Side-chain replacements in a minibinder against an E. coli EIIA domain

The target was the PTS EIIA type-2 domain of Escherichia coli multiphosphoryl transfer protein 2: PLVTAECITLESDWRSKEEVLKGMTDNLLLAGRCRYPRKLEADLWAREAVFSTGLGFSFAIPHSKSEHIEQSTISVARLQAPVRWGDDEAQFIIMLTLNKHAAGDQHMRIFSRLARRIMHEEFRNALVNAASADAIASLLQHE

The starting design was a 73-residue minibinder: MSKLEKLVLEEPKWKKIVMKEFAKLTGDKEYAKEIYEKGDKAEKSGDVDLVKEYKKFFINPLKEFAKSVEENQ

The predicted pose of the binder on its target:
């Protein structure tokens, strides 16, 4: 499955984009989805360098298609306080890491569905106010 | 700042511009109509900050979709 509670961090005290990306890739290692988190992190930074993955409304969707992700995963971090993300801020992070063998359009399909749903205040509020990692996983499982 | 970003930020008809670009890049006319409707609702609310936030929110997916289309052609 794309979404697992093991890769959902609530009430995170990460205080910078650097801490967020490092911590979320570490969680992928711990969940058995990545063997080399620093190499996966480098791929995420390479994508960030093209243009920022900030989305607005304090959401960001960092993403990469990487040879270092064993199983495609949607990861979440809900931060205690917003952090700078490019020229904006993000407090709710949905990270998309796709296995290199994923279908060529899978990234666009998943990103599009997420952006379309996040456009709606009710969905944003459901994510922000969710009581557990399992609740967030349930909200995202149709991705 | 790209020409499209400038048009979205500055033009009175930004909602139609964004809707047309979403339809072109995603092939999804229903998604594009939702984009227009959301922008229109924000404008009619009189909340200038909300309109600014939606403009930003729509610009970033458009950049991602454009990148994806170029890579797949």
């Amino acid at each position: 499955p794309l979404v697992t509670a093991e890769c959902i961090t609530l009430e995170s005290d990460w205080r910078s984009k650097e801490e967020v990306l490092k911590g979320m890739t570490d969680n992928l290692l711990l969940a058995g989805r990545c063997r080399y988190p620093r190499k996966l992190e480098a791929d995420l930074w390479a994508r960030e360098a093209v243009f920022s993955t900030g989305l607005g409304f304090s959401f960001a969707i960092p993403h990469s298609k990487s040879e270092h992700i064993e199983q495609s995963t949607i990861s979440v971090a809900r931060l205690q306080a917003p952090v700078r993300w490019g020229d904006d801020e993000a407090q709710f992070i949905i990270m998309l890491t796709l296995n290199k063998h994923a279908a060529g359009d899978q990234h666009m399909r998943i990103f599009s569905r997420l952006a379309r749903r996040i456009m709606h205040e009710e969905f944003r509020n459901a994510l922000v106010n969710a009581a557990s990692a399992d609740a967030i996983a349930s909200l995202l499982q149709h991705e | 700042m790209s020409k499209l970003e400038k048009l979205v930020l500055e033009e009175p008809k930004w909602k139609k511009i964004v809707m047309k670009e979403f339809a072109k890049l995603t092939g999804d006319k229903e998604y594009a109509k939702e984009i227009y409707e959301k922008g229109d609702k924000a404008e009619k609310s009189g909340d200038v900050d909300l309109v600014k936030e939606y403009k930003k929110f729509f610009i970033n997916p458009l950049k991602e979709f454009a990148k994806s289309v170029e890579e797949n052609q």

The site combined a hydrophobic surface, including target Leu55, Phe57, Met108, Phe111 and Met119, with charged residues such as target Arg47, Asp88 and Arg116. The binder's fourth helix covered most of it, while the third met target Arg116, Met119 and His120. All structures, and all judgments of whether binding rose, fell or held, were computed rather than measured.

Each mutant was compared with the working design, the best one so far. Below, replaced residues belong to the binder and their contact partners to the target.

1. Swapping in Glu30 to Tyr, Ile35 to Ser, Glu64 to Ser and Ser68 to Phe gave a far weaker predicted binder. In the third helix, Tyr30 settled against target Arg116, but Ser35 hardly reached Met119. In the fourth, Phe68 traded target Met108 for Lys65, Gly104 and His107, and Ser64 exchanged a salt bridge to Arg47 for a backbone hydrogen bond, losing His63 and Phe111. No single replacement could be blamed, and none was kept.

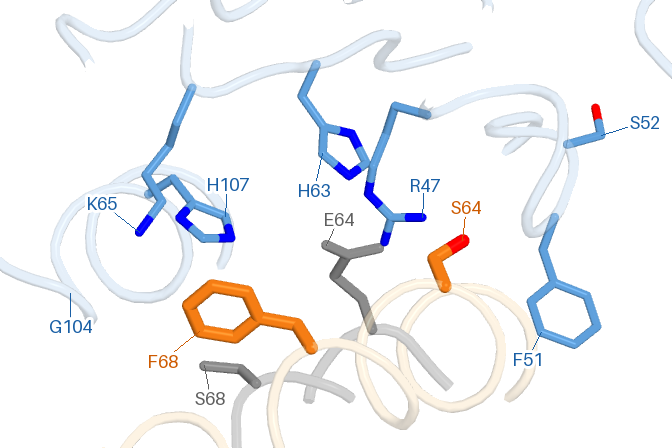
Binder Glu64 to Ser and Ser68 to Phe near target Arg47, His63 and His107, with old side chains gray, new ones orange and target residues blue. These views use one predicted model apiece and draw its polar contacts as dashes; the text follows the consensus of the predictions, so the two can differ.

2. Against the target, Glu53 to Trp, Lys56 to Thr, Phe57 to Val and Ser68 to Leu made for a far worse modelled binder. This fourth-helix mutant could not be placed reliably and was dropped. Binder Phe57 had nestled among target Leu55, Phe57, Ala115, Ile118 and Met119, a space valine would probably underfill, and Thr56 lacked the charge that had paired with target Asp88.

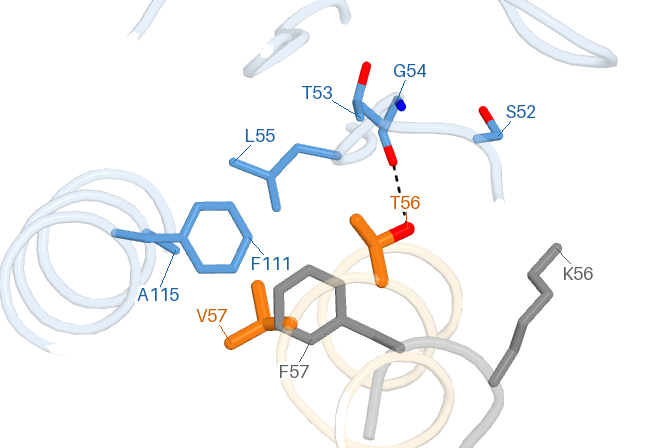
Binder Phe57 to Val and Lys56 to Thr near target Leu55, Phe111 and Ala115, with the old binder laid onto the new pose.

3. Put simply, Tyr54 to Ile, Phe57 to Trp, Asn60 to Tyr and Asn72 to His were predicted to make the binder stick far less tightly. Its position was again uncertain. Tyr54 and Asn60 had hydrogen-bonded to the target backbone at Met119 and Gly54, respectively. Disturbing those bonds, or crowding the site with tryptophan, may have been responsible. The starting design stayed.

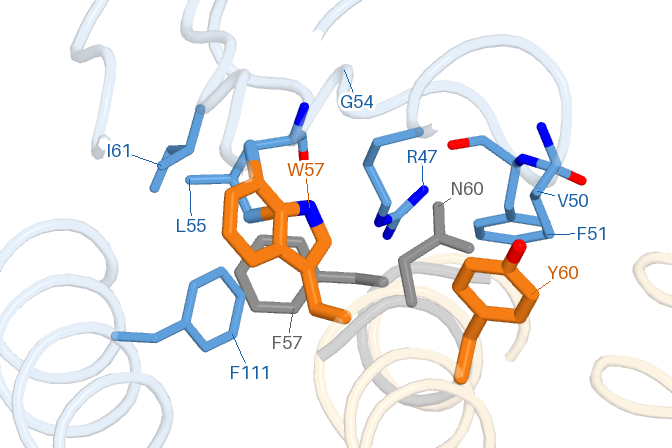
Binder Phe57 to Trp and Asn60 to Tyr near target Phe51, Gly54 and Leu55, with the old binder superimposed on the new pose.

4. Introducing Lys67 to Trp and Ser68 to Ile kept predicted affinity about the same. Trp67 lay against target Arg47, where lysine had placed a like charge, and Ile68 extended beyond Met108 to His107 and Phe111. Binder Tyr54 and Phe58 lost their packing with target Met119, perhaps offsetting these gains. The mutant was not kept.

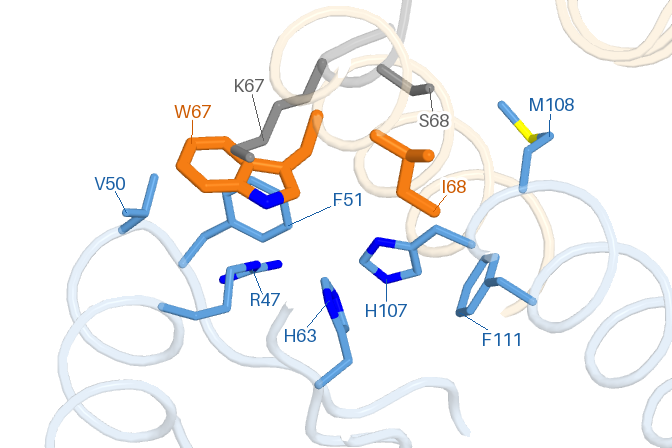
Binder Lys67 to Trp and Ser68 to Ile near target Arg47, Phe51, His107 and Met108.

5. Grafting Lys38 to Val and Ser68 to Ile onto the working design slightly improved its computed grip. Val38, in the third helix, retained target Met119 but let go of His120. Ile68 reached His107 as well as Met108, plausibly covering more nonpolar surface than serine had. Both replacements were carried forward, although their separate contributions were unknown.

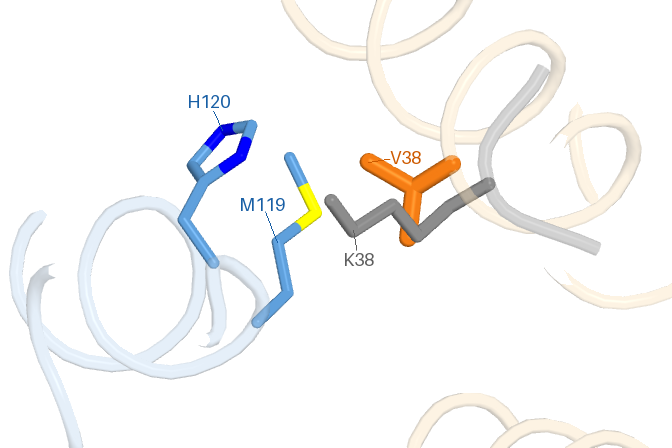
Binder Lys38 to Val beside target Met119 and His120.

6. With Glu64 to Thr and Phe65 to Leu swapped in, the mutant was expected to bind much like the working design. Both new side chains touched only target Phe111: Thr64 gave up Arg47 and His63, and Leu65 gave up Met108 and Ser112. A new hydrogen bond from binder Asn60 to the target's Leu55 backbone may have compensated. The pair was set aside.

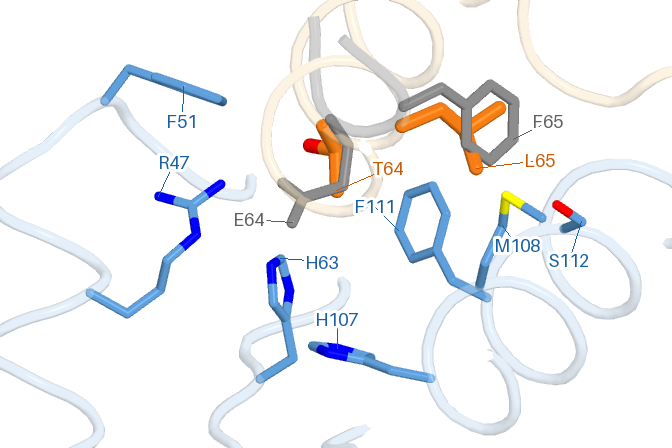
Binder Glu64 to Thr and Phe65 to Leu near target Arg47, Met108 and Phe111.

7. Against the target, Tyr31 to Phe, Glu64 to Thr, Phe65 to Leu and Lys67 to Tyr made for essentially unchanged predicted binding. Phe31 preserved tyrosine's contacts with target Ser112, Arg116 and Met119. Tyr67 removed the like charge and covered Arg47, Val50 and Phe51, possibly balancing the contacts shed at binder positions 64 and 65. The working design stood.

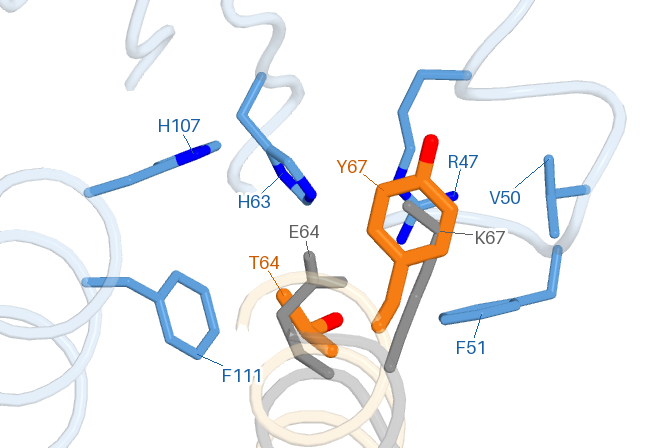
Binder Glu64 to Thr and Lys67 to Tyr near target Arg47, Val50 and Phe51.

8. Put simply, Phe65 to Met and Lys67 to Trp made the modelled binder stick more tightly. Flexible Met65 kept the ring's partners, target Met108, Phe111 and Ser112. Trp67 retained Phe51 and added packing against Arg47 and His63. An aromatic face likely suited arginine better than another positive charge did, although Trp67 had brought no net gain in mutant 4. Both replacements joined the working design.

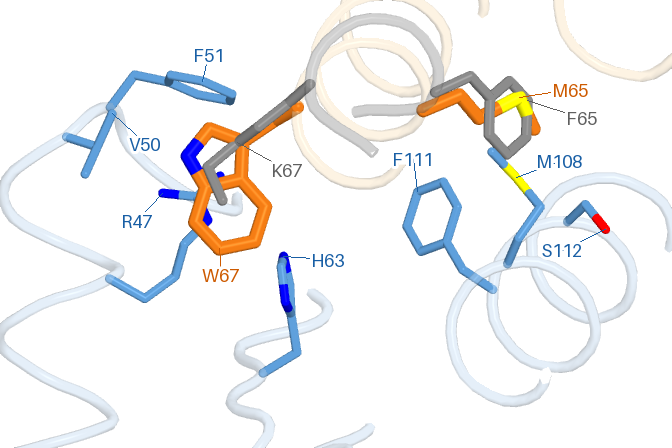
Binder Lys67 to Trp and Phe65 to Met near target Arg47, Phe51, Met108 and Phe111.

9. Introducing Ile35 to Ala and Glu64 to Thr left computed affinity roughly level. Ala35 only grazed target Met119, where isoleucine had packed, while Thr64 replaced the salt bridge to Arg47 with a hydrogen bond and stayed against Phe111. Neither the lost bulk nor the lost charge seemed essential here, but the mutant was not adopted.

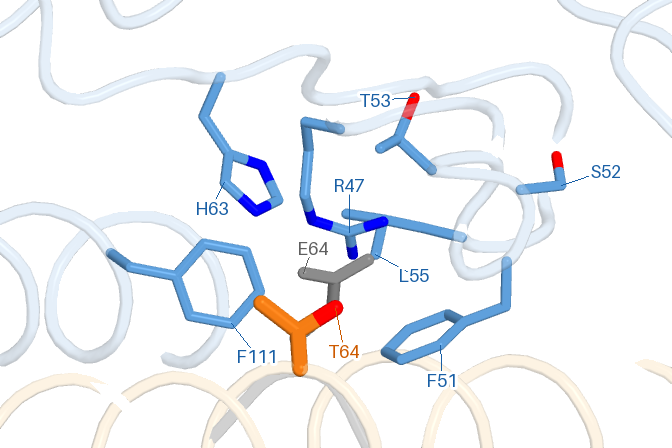
Binder Glu64 to Thr near target Arg47, His63 and Phe111.

10. Grafting Glu64 to Thr and Met65 to Ala onto the working design greatly loosened its predicted grip. Thr64 held only target Phe111, and Ala65 only Met108, having lost Phe111 and Ser112. Since Thr64 had been tolerated in other combinations, shortening both neighbours together probably removed too much packing in this setting. The pair was discarded.

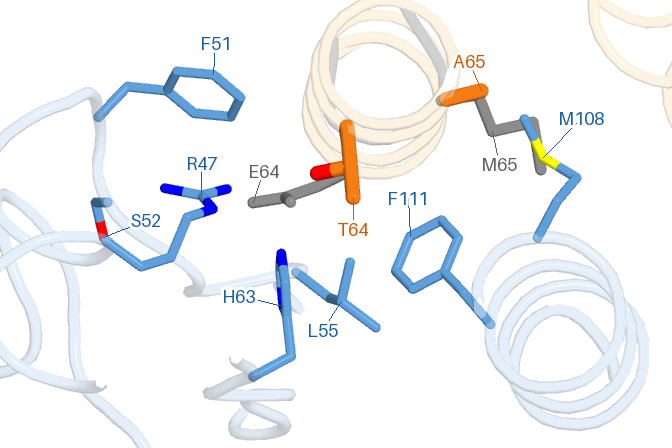
Binder Glu64 to Thr and Met65 to Ala near target Arg47, Met108 and Phe111.

11. Swapping in Asp28 to Gln, Glu34 to Lys, Asn60 to Lys and Ile68 to Glu left a far weaker computed binder, with no dependable model of the complex. Asp28, in a loop, and Glu34, in the third helix, had formed salt bridges with target Arg116. Removing one charge and reversing the other probably hurt, as might losing Asn60's bonds to the target backbone or putting a carboxylate beside Met108 and Phe111. None was kept.

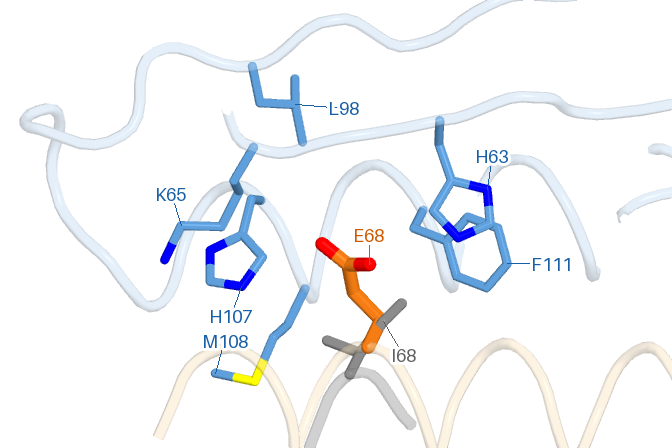
Binder Ile68 to Glu near target His107, Met108 and Phe111.

12. Against the target, Tyr31 to Phe, Pro61 to Val, Glu64 to Asp and Met65 to Leu made for about the same predicted binding. Asp64 and Leu65 reproduced their predecessors' contacts, consistent with their similar chemistry. Phe31 lost a hydrogen bond to the backbone of target Arg116, and Val61 kept Ala115 but not Leu55 or Phe111. The working design stayed.

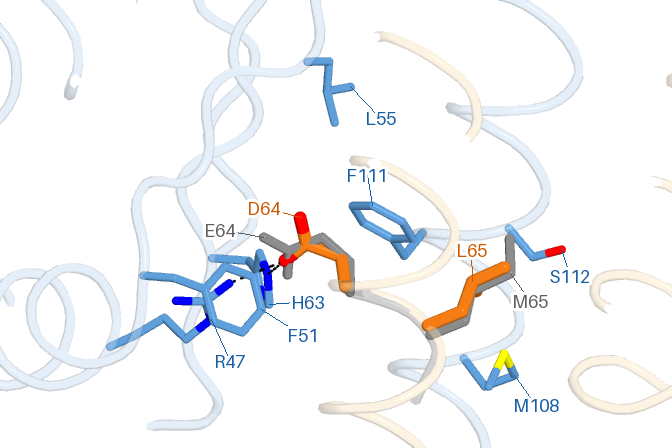
Binder Glu64 to Asp and Met65 to Leu near target Arg47, His63 and Phe111.

13. Put simply, Tyr31 to Phe, Glu64 to Thr, Met65 to Ala and Glu71 to Leu were expected to make the binder stick less tightly. Thr64 and Ala65 shed the same contacts as in mutant 10. Leu71 lost glutamate's hydrogen bond to target His107 and found no stable partner, while Phe31 gained Ala115. The contacts did not clearly explain why the penalty was milder than in mutant 10. This set was also dropped.

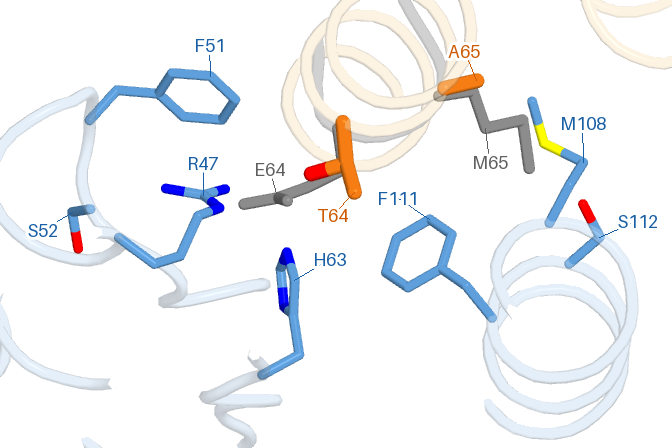
Binder Glu64 to Thr and Met65 to Ala near target Met108, Phe111 and Ser112.

14. Introducing Tyr31 to Phe, Ile35 to Ala, Pro61 to Val and Glu64 to Thr slightly raised predicted affinity. The contacts did not account for this: Phe31 and Val61 merely preserved the earlier packing, Ala35 withdrew from target Met119, and Thr64 kept only Phe111. Removing proline may have eased the fourth helix, although that had produced no net gain in mutant 12. All four were carried forward.

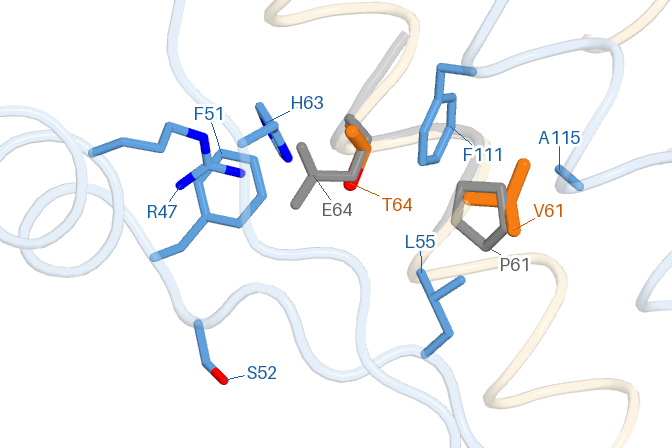
Binder Glu64 to Thr and Pro61 to Val near target Leu55, Phe111 and Ala115.

15. Grafting Ala35 to Ile, Thr64 to Glu, Met65 to Phe and Ile68 to Ser onto the working design slightly loosened its modelled grip. Ile35 regained target Met119 and Glu64 its salt bridge to Arg47, but Ser68 lost His107 and Phe111. Binder Asp28 also parted from target Arg116, and binder Val61 from target Leu55 and Ala115. The losses apparently outweighed the gains, and the working design stood.

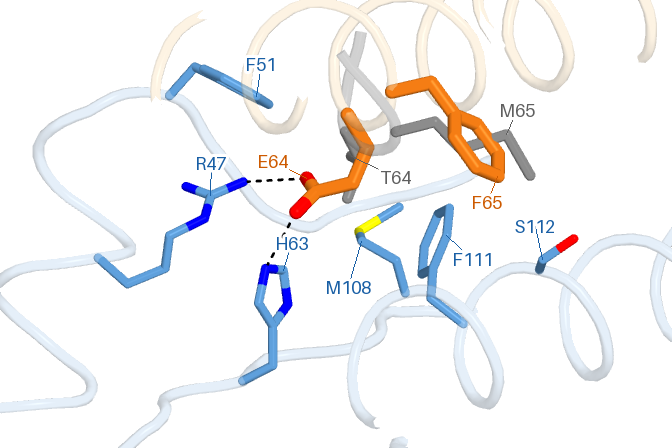
Binder Thr64 to Glu and Met65 to Phe near target Arg47, His63 and Met108.

16. With Tyr54 to Pro, Thr64 to Tyr, Trp67 to Thr and Ile68 to Leu swapped in, predicted binding ended up slightly weaker. Pro54 lost hydrogen bonds to target Arg124 and the Met119 backbone, and Thr67 no longer reached Arg47. Leu68 matched isoleucine's contacts, while Tyr64 hydrogen-bonded to His63 and His107, perhaps limiting the damage. The mutant was not retained.

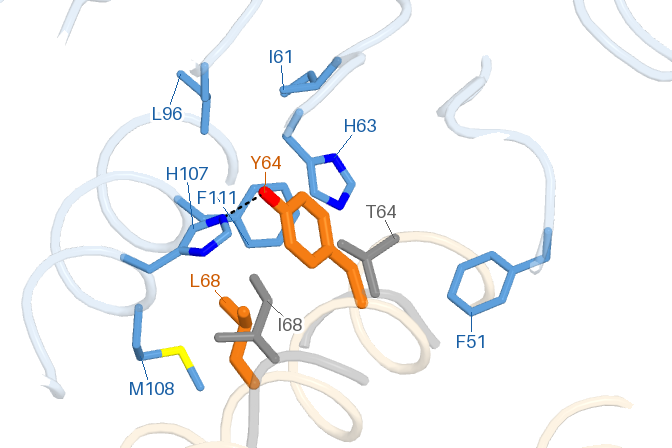
Binder Thr64 to Tyr and Ile68 to Leu near target His63, His107 and Phe111.

17. Against the target, Lys13 to Asp and Met65 to Ala made for about the same computed binding, and neither was kept. Loop position 13 made no lasting target contact before or after. Ala65 again lost target Phe111 and Ser112, yet without the penalty of mutants 10 and 13. The changed background, including Val61, or a new salt bridge from binder Glu30 to target Arg116 may have compensated.

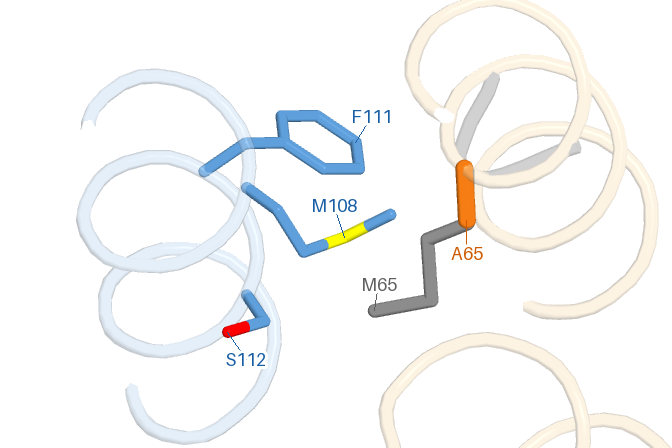
Binder Met65 to Ala beside target Met108, Phe111 and Ser112.

The best design overall was mutant 14, predicted to bind far better than the start: MSKLEKLVLEEPKWKKIVMKEFAKLTGDKEFAKEAYEVGDKAEKSGDVDLVKEYKKFFINVLKTMAWIVEENQ

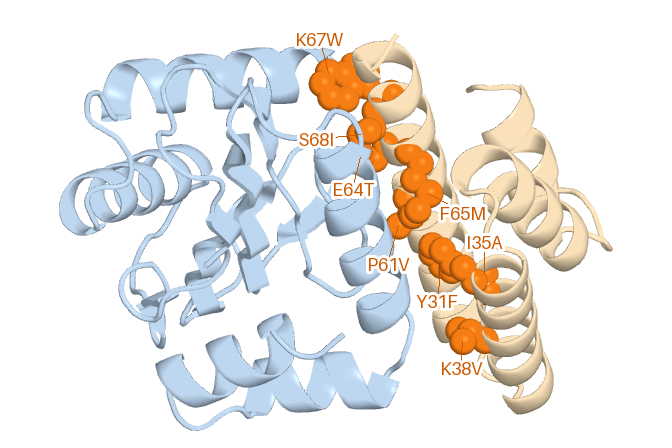
The whole final complex, with the target pale blue, the binder pale orange and side chains that differ from the start as orange spheres.

It carried Tyr31 to Phe, Ile35 to Ala, Lys38 to Val, Pro61 to Val, Glu64 to Thr, Phe65 to Met, Lys67 to Trp and Ser68 to Ile, and its interface was modelled with confidence.

The predictions favored a largely hydrophobic face on the binder's fourth helix: Phe57 against target Leu55, Ile118 and Met119; Val61, Met65 and Ile68 around target Phe111; and Trp67 over target Arg47 and Phe51. They also favored keeping binder Tyr54 and Asn60 for hydrogen bonds to the target backbone, and acidic Asp28 and Glu34, alongside an aromatic residue at 31, facing target Arg116. Binder positions 35 and 64 tolerated varied sizes, and 64 needed no charge. Because replacements always came in groups, the cautions remain inferences. The predictions argued against resizing binder Phe57, removing the acids near target Arg116, charging binder position 68, or shrinking positions 64 and 65 together without support elsewhere.